Interviewer: The target is the DUF5659 domain-containing protein from Clostridium.

Its sequence: MILKEHISILSKNKITWLRINGIKEVDKKIIHKKDKNFVAYIYTATKELKDVLLEYKYNGNLQDFIRSFKEVNFEMSSYLIDKRERNI

The starting binder: MSEEEKAAKRLIEEMREEIPKKSKKMSKEQREHAMFLLGLMEFFLEQGDYRKLRRAAKELKEELSN

Co-folded model of the target and the binder:
């Protein structure tokens, strides 16, 4: 039965991308790993889902944005730590 | 500039102004995700994808409501 083929996604960025592209999860599950709880979003593995995930992976402009966003967040966090250490 | 482009730019500015108003009630992770969603709205503006821009705005409004 097609409904038994499912994909678990934990990445908030991928989940957000899927939702913006009109793809909704069919379930959510808690995953217990290394003392931590994670929420996995469960999707039916349709062709549409797979196509949207391929776009995510191979959209160069999107991936450049995601990489730059992460770099800026790291730089801002590092700057704040450096200022705090200098004040001590 | 099209009417959709004008409306999209206004929506982006509205969301940009709302994030600081809500930020003291938000965790660092929530603020980062809100800024990510705003970045996606700008990305979709550059692509001319106004439907996805509006969907990203809806997600951002929901993030700001919590």
């Amino acid at each position: 039965m097609i409904l038994k083929e499912h994909i678990s996604i934990l990445s908030k960025n991928k989940i957000t991308w899927l939702r913006i592209n009109g793809i909704k999860e069919v379930d959510k599950k808690i995953i217990h790993k290394k003392d931590k709880n994670f929420v996995a979003y469960i999707y039916t593995a349709t062709k549409e889902l797979k196509d949207v995930l391929l776009e995510y992976k191979y959209n160069g402009n999107l991936q450049d944005f995601i990489r730059s966003f992460k770099e800026v967040n790291f730089e801002m966090s590092s700057y704040l730590i450096d200022k705090r250490e200098r004040n001590i | 500039m099209s009417e959709e482009e004008k409306a999209a730019k206004r929506l982006i500015e509205e969301m940009r102004e709302e994030i600081p108003k809500k930020s003291k009630k938000m965790s660092k992770e929530q603020r980062e995700h809100a800024m990510f969603l705003l970045g996606l709205m700008e990305f979709f503006l550059e692509q001319g994808d106004y439907r996805k821009l509006r969907r990203a705005a809806k997600e951002l409004k929901e993030e700001l409501s919590n």

Designer: Every structure and binding verdict here is a prediction from modelling, not a measurement.

Interviewer: What would you expect E32T with H33Q to do to binding?

Designer: Probably strengthen it. On binder helix 2, E32 only grazes target F69 and N73, whereas threonine rests against F69. Glutamine keeps histidine's packing on target K12 and turns its T16 contact into a hydrogen bond. Either could help, and both enter the running best.

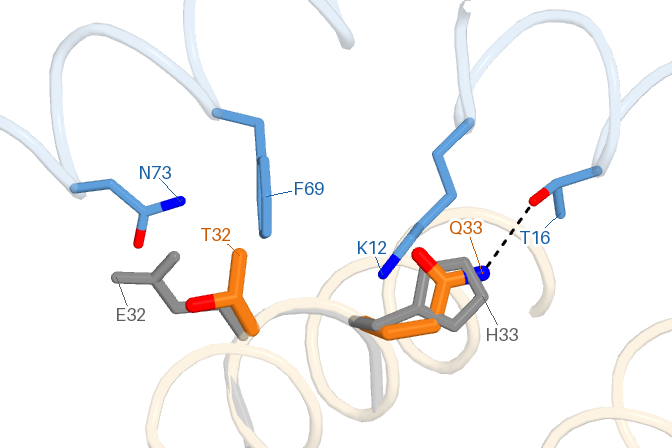
H33Q and E32T by target K12, T16, F69 and N73, with old side chains gray, new ones orange and target residues blue. In every panel, a dashed line is a polar contact in that particular model; the text counts only contacts that most of the models share.

Interviewer: Does the Q33Y mutant hold on more tightly?

Designer: Seemingly not; its predicted grip loosens. Glutamine touches target K12 and bonds to T16, but the bulkier tyrosine yields no reliable bound structure, leaving the cause unclear. Q33 stays.

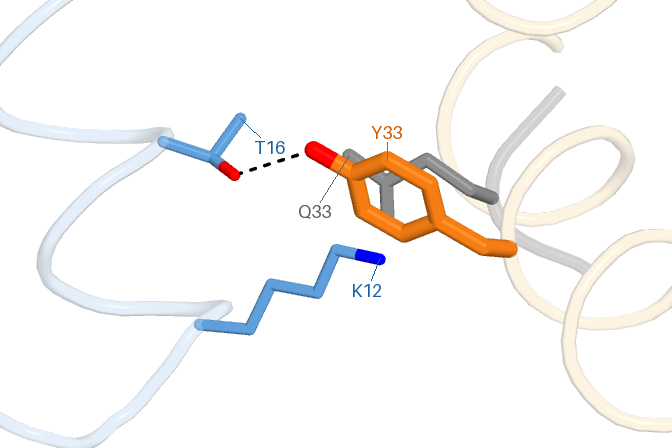
Q33Y beside target K12 and T16.

Interviewer: Is binding impaired by Q33Y together with A57G and E59M?

Designer: Not at all; it's predicted to be greatly enhanced. Tyrosine now makes the same contacts as glutamine. On helix 3, methionine gives up glutamate's salt bridge to target R19 but lies against both R19 and T16, perhaps burying more nonpolar surface. Position 57 has no stable target contact either way. Since tyrosine alone fares worse, its companions evidently matter, though their shares are unknown. All three join the running best.

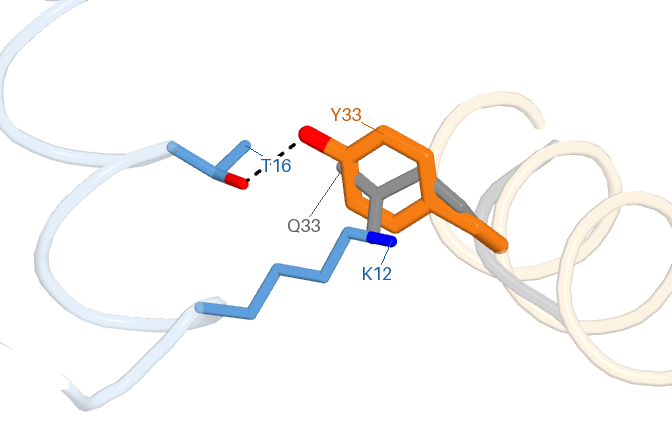
Q33Y with target K12 and T16.

Interviewer: Does K28R with E29M represent an improvement?

Designer: No, a predicted regression. On helix 2, arginine loses lysine's hydrogen bond to target S77, which may be the cost. Neither glutamate nor methionine at 29 holds a contact here. Neither substitution is kept.

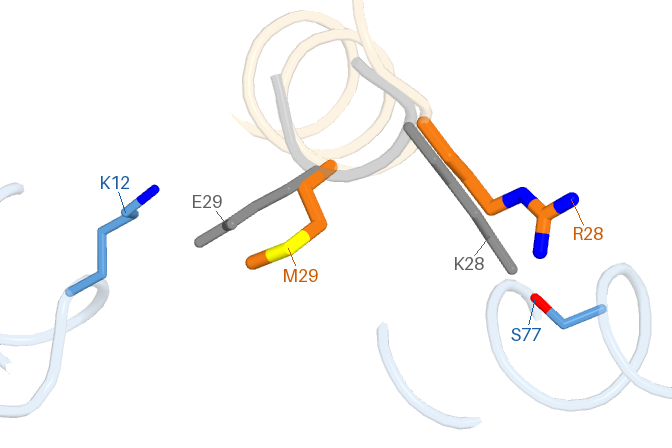
K28R and E29M near target K12 and S77.

Interviewer: Would R55N hurt the binder's grip?

Designer: No, predicted binding holds about steady. Like arginine, asparagine on helix 3 leans on target I20 and hydrogen-bonds to its backbone, so length and charge seem dispensable. Binder K52 adds packing against target N21, without clear benefit. R55 stays.

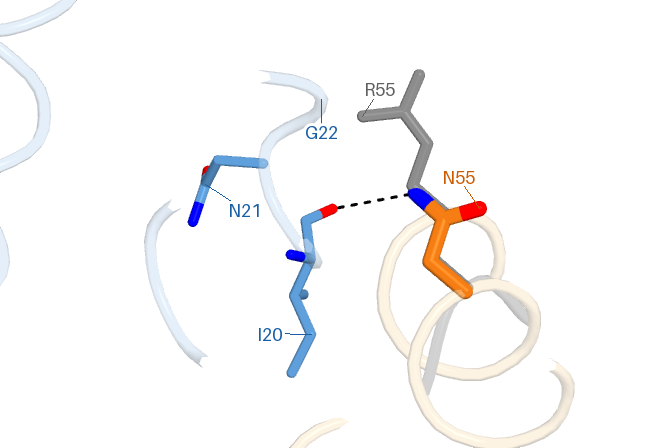
R55N by target I20, N21 and G22.

Interviewer: What do you expect from E29D, Y33L and M35L?

Designer: Probably much weaker binding, and no dependable pose emerges. Leucine cannot supply Y33's hydrogen bond to target T16, and its branching may fit target F69 less well than flexible M35. E29 has no lasting contact to lose. I can't separate the three, and all are dropped.

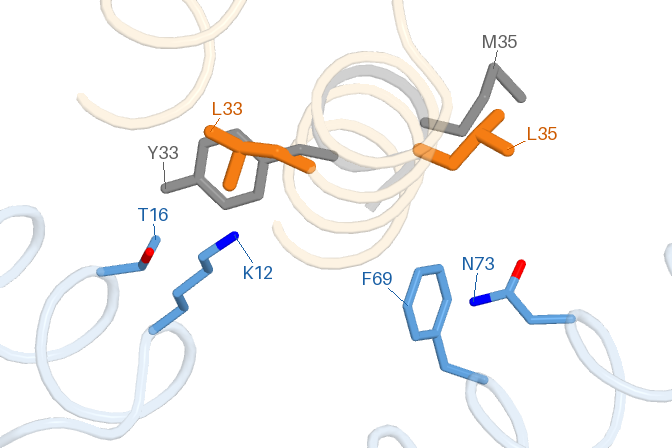
Y33L and M35L near target K12, T16, F69 and N73.

Interviewer: Does F36Y hold the target more tightly?

Designer: Seemingly not; the modelled grip loosens sharply. F36, on helix 2, nestles among target N13, F65, I66 and F69. Tyrosine keeps the last three contacts and hydrogen-bonds to N13, while binder K52 loses its bond to target N21. Perhaps burying a hydroxyl in this largely greasy site costs more than the new bond repays. F36 stays.

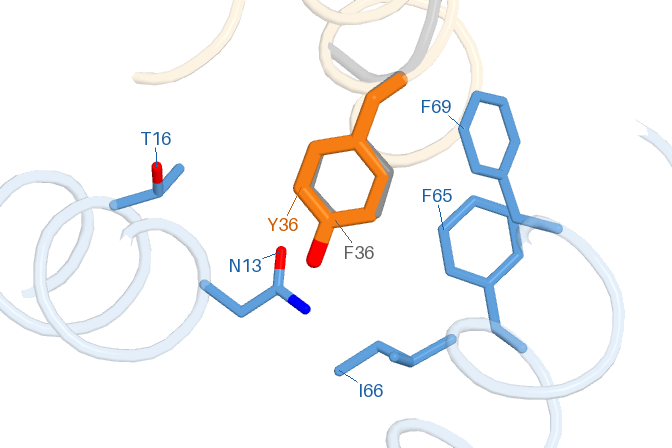
F36Y among target N13, T16, F65, I66 and F69.

Interviewer: Is binding impaired by F36H with F43L?

Designer: Yes, severely, by prediction, with no credible docked arrangement. Histidine offers a smaller, polar ring to F36's hydrophobic site, and leucine replaces the helix 2 ring lying on target N61 and L62. This pair alone can't assign blame, and it is discarded.

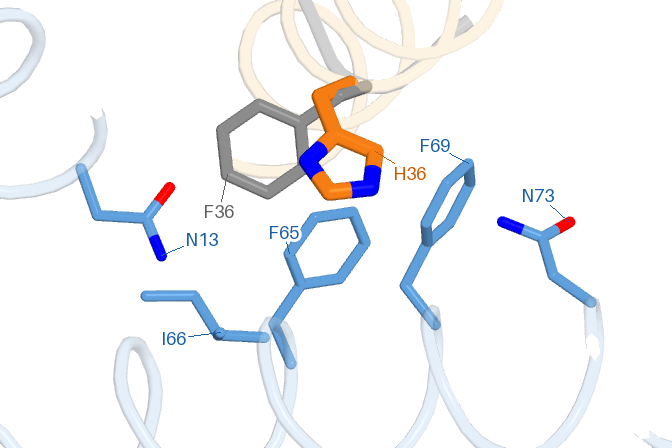
F36H amid target N13, F65, I66, F69 and N73.

Interviewer: Do L37F, R55I and M59S amount to an improvement?

Designer: No, a large predicted regression, with the binder's placement uncertain. Serine probably cannot cover target T16 and R19 as methionine does. Isoleucine lacks the polar groups that arginine and asparagine can offer the target's I20 backbone. Phenylalanine adds bulk where L37, on helix 2, merely brushes T16. Any could contribute; none is retained.

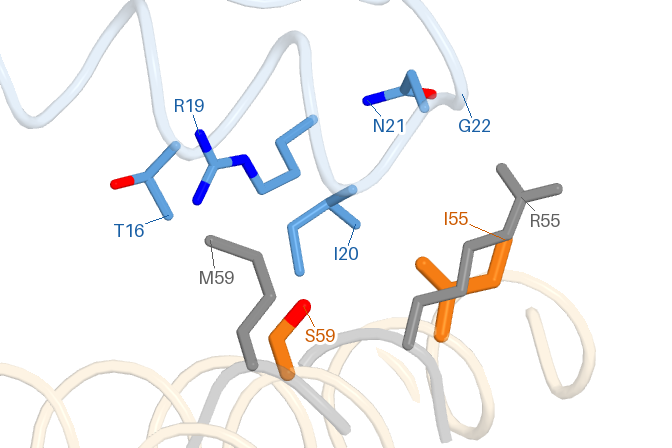
R55I and M59S near target T16, R19, I20, N21 and G22.

Interviewer: Would K28Q, Y33L and L40T hurt the grip?

Designer: Yes, they should weaken it greatly, and the model settles on no clear pose. They replace the binder's hydrogen-bond partners for target S77 and T16, and put a small polar residue where L40, on helix 2, meets target F65. The losses may add up. The running best stands.

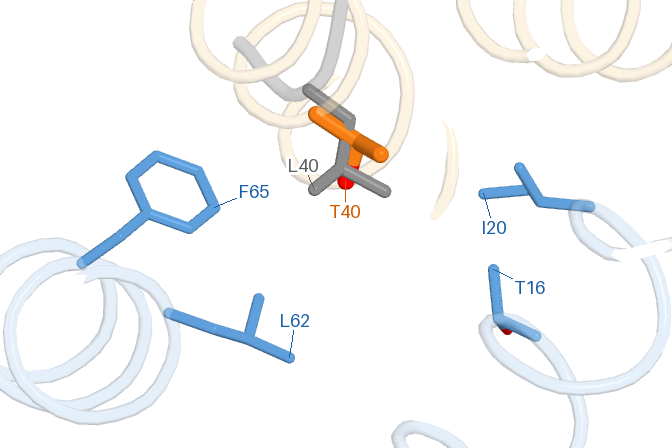
L40T near target T16, I20, L62 and F65.

Interviewer: What should L37K with M59I do to binding?

Designer: Probably weaken it a great deal. Lysine presses on target T16, which leucine only skims, while isoleucine keeps R19 but trades methionine's T16 contact for I20. A partly buried charge or the shorter, branched side chain at 59 could be responsible. Both are set aside.

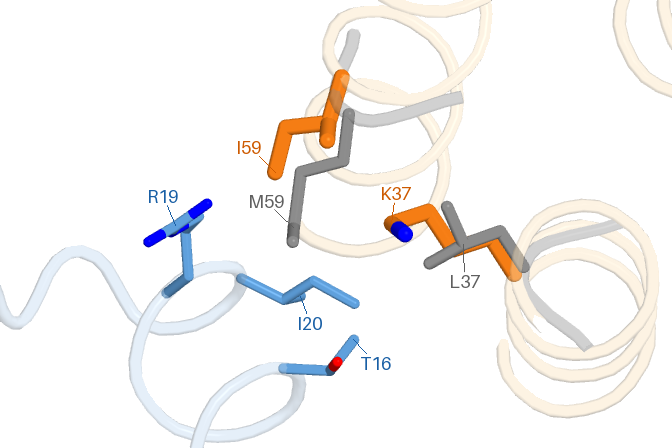
M59I and L37K by target T16, R19 and I20.

Interviewer: Does the K28S and R55W mutant cling more tightly?

Designer: Seemingly not; predicted binding falls steeply, and no pose is trustworthy. Serine is probably too short to reach target S77 as lysine does, and tryptophan may crowd the spot where R55 bonds to the target's I20 backbone. Neither is carried forward.

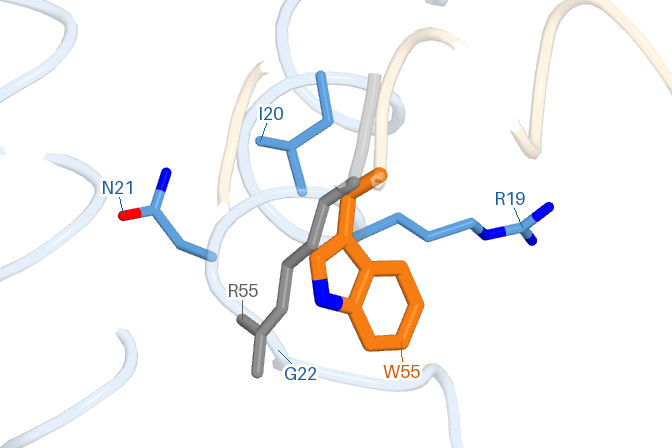
R55W near target R19, I20, N21 and G22.

Interviewer: Is binding impaired by Y33F with F36Y?

Designer: Yes, heavily in the model, which cannot place the binder with confidence. A hydroxyl disappears from 33, where tyrosine bonds to target T16, and appears at 36, by target F65, I66 and F69. F36Y alone is already very costly, so Y33F's effect remains unknown. Both are dropped.

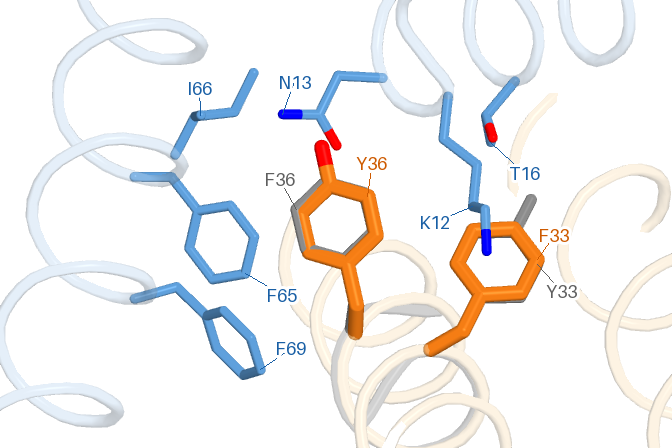
F36Y and Y33F near target K12, N13, T16, F65, I66 and F69.

Interviewer: Is F36V with F43L an improvement?

Designer: No, a large computed regression, without a convincing bound structure. Valine is hydrophobic but probably too small to span F36's four target neighbours, and position 43 again loses its ring beside target N61 and L62. The running best is unchanged.

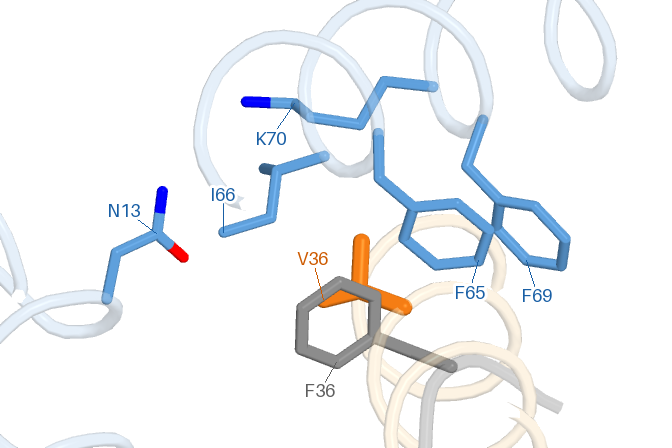
F36V among target N13, F65, I66, F69 and K70.

Interviewer: Would F43L by itself hurt the grip?

Designer: No, it's predicted to improve it. Leucine still packs against target N61 and L62, perhaps more comfortably than the ring. Binder K52 gains contact with target W17 and loses its N21 hydrogen bond, so that bond appears expendable. This also points to position 36 as the trouble in both pairs containing F43L. Leucine joins the running best.

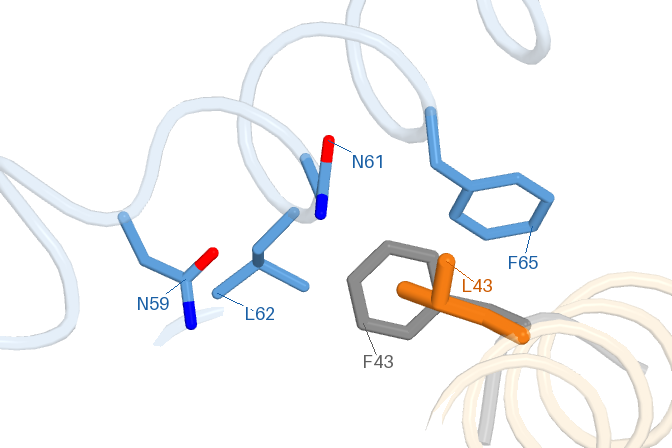
F43L beside target N59, N61, L62 and F65.

Interviewer: What would you expect N66Q to do?

Designer: Probably nothing much. Both amides sit at the binder's C-terminal end with no persistent target contact. N66 stays.

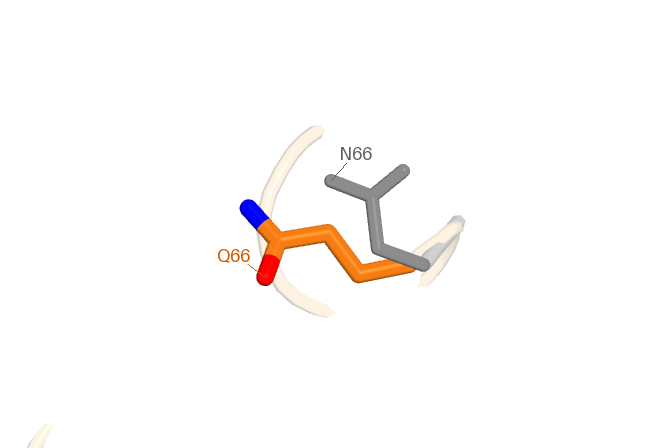
N66Q, with no target residue close enough to draw.

Interviewer: Which design comes out best overall?

Designer: The one carrying E32T, H33Y, F43L, A57G and E59M. It has a confidently modelled interface and is predicted to bind far better than the start.

Its sequence: MSEEEKAAKRLIEEMREEIPKKSKKMSKEQRTYAMFLLGLMELFLEQGDYRKLRRAGKMLKEELSN

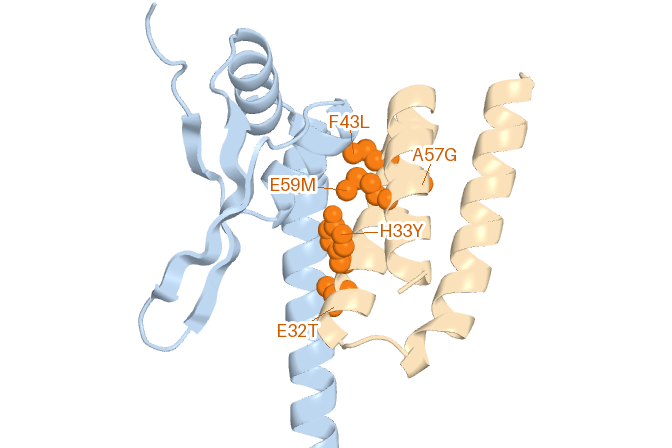
The final complex, with the target pale blue, the binder pale orange and side chains differing from the start as orange spheres.

Interviewer: What does this target want from a binder?

Designer: The predictions favor a mostly hydrophobic face on helices 2 and 3. Binder F36 sits against target F65, I66 and F69, flanked by T32 and M35 on F69 and L40 on F65. Leucine is preferred to phenylalanine at 43, by target N61 and L62. Binder F44 and K52 cover target W17 and I20, with A56 also on I20.

Around that core, they favor hydrogen bonds to target T16 and the I20 backbone. Y33 supplies the first, though it is favored only in company with G57 and M59, the latter a long, flexible side chain across target T16 and R19. Arginine or asparagine at 55 supplies the second.

They argue most clearly against polar or smaller residues at 36. More tentatively, since these changes come in groups, avoid shortening M59, putting bulk or charge at 37, placing hydrophobic residues at 55, or replacing K28, Y33 or L40.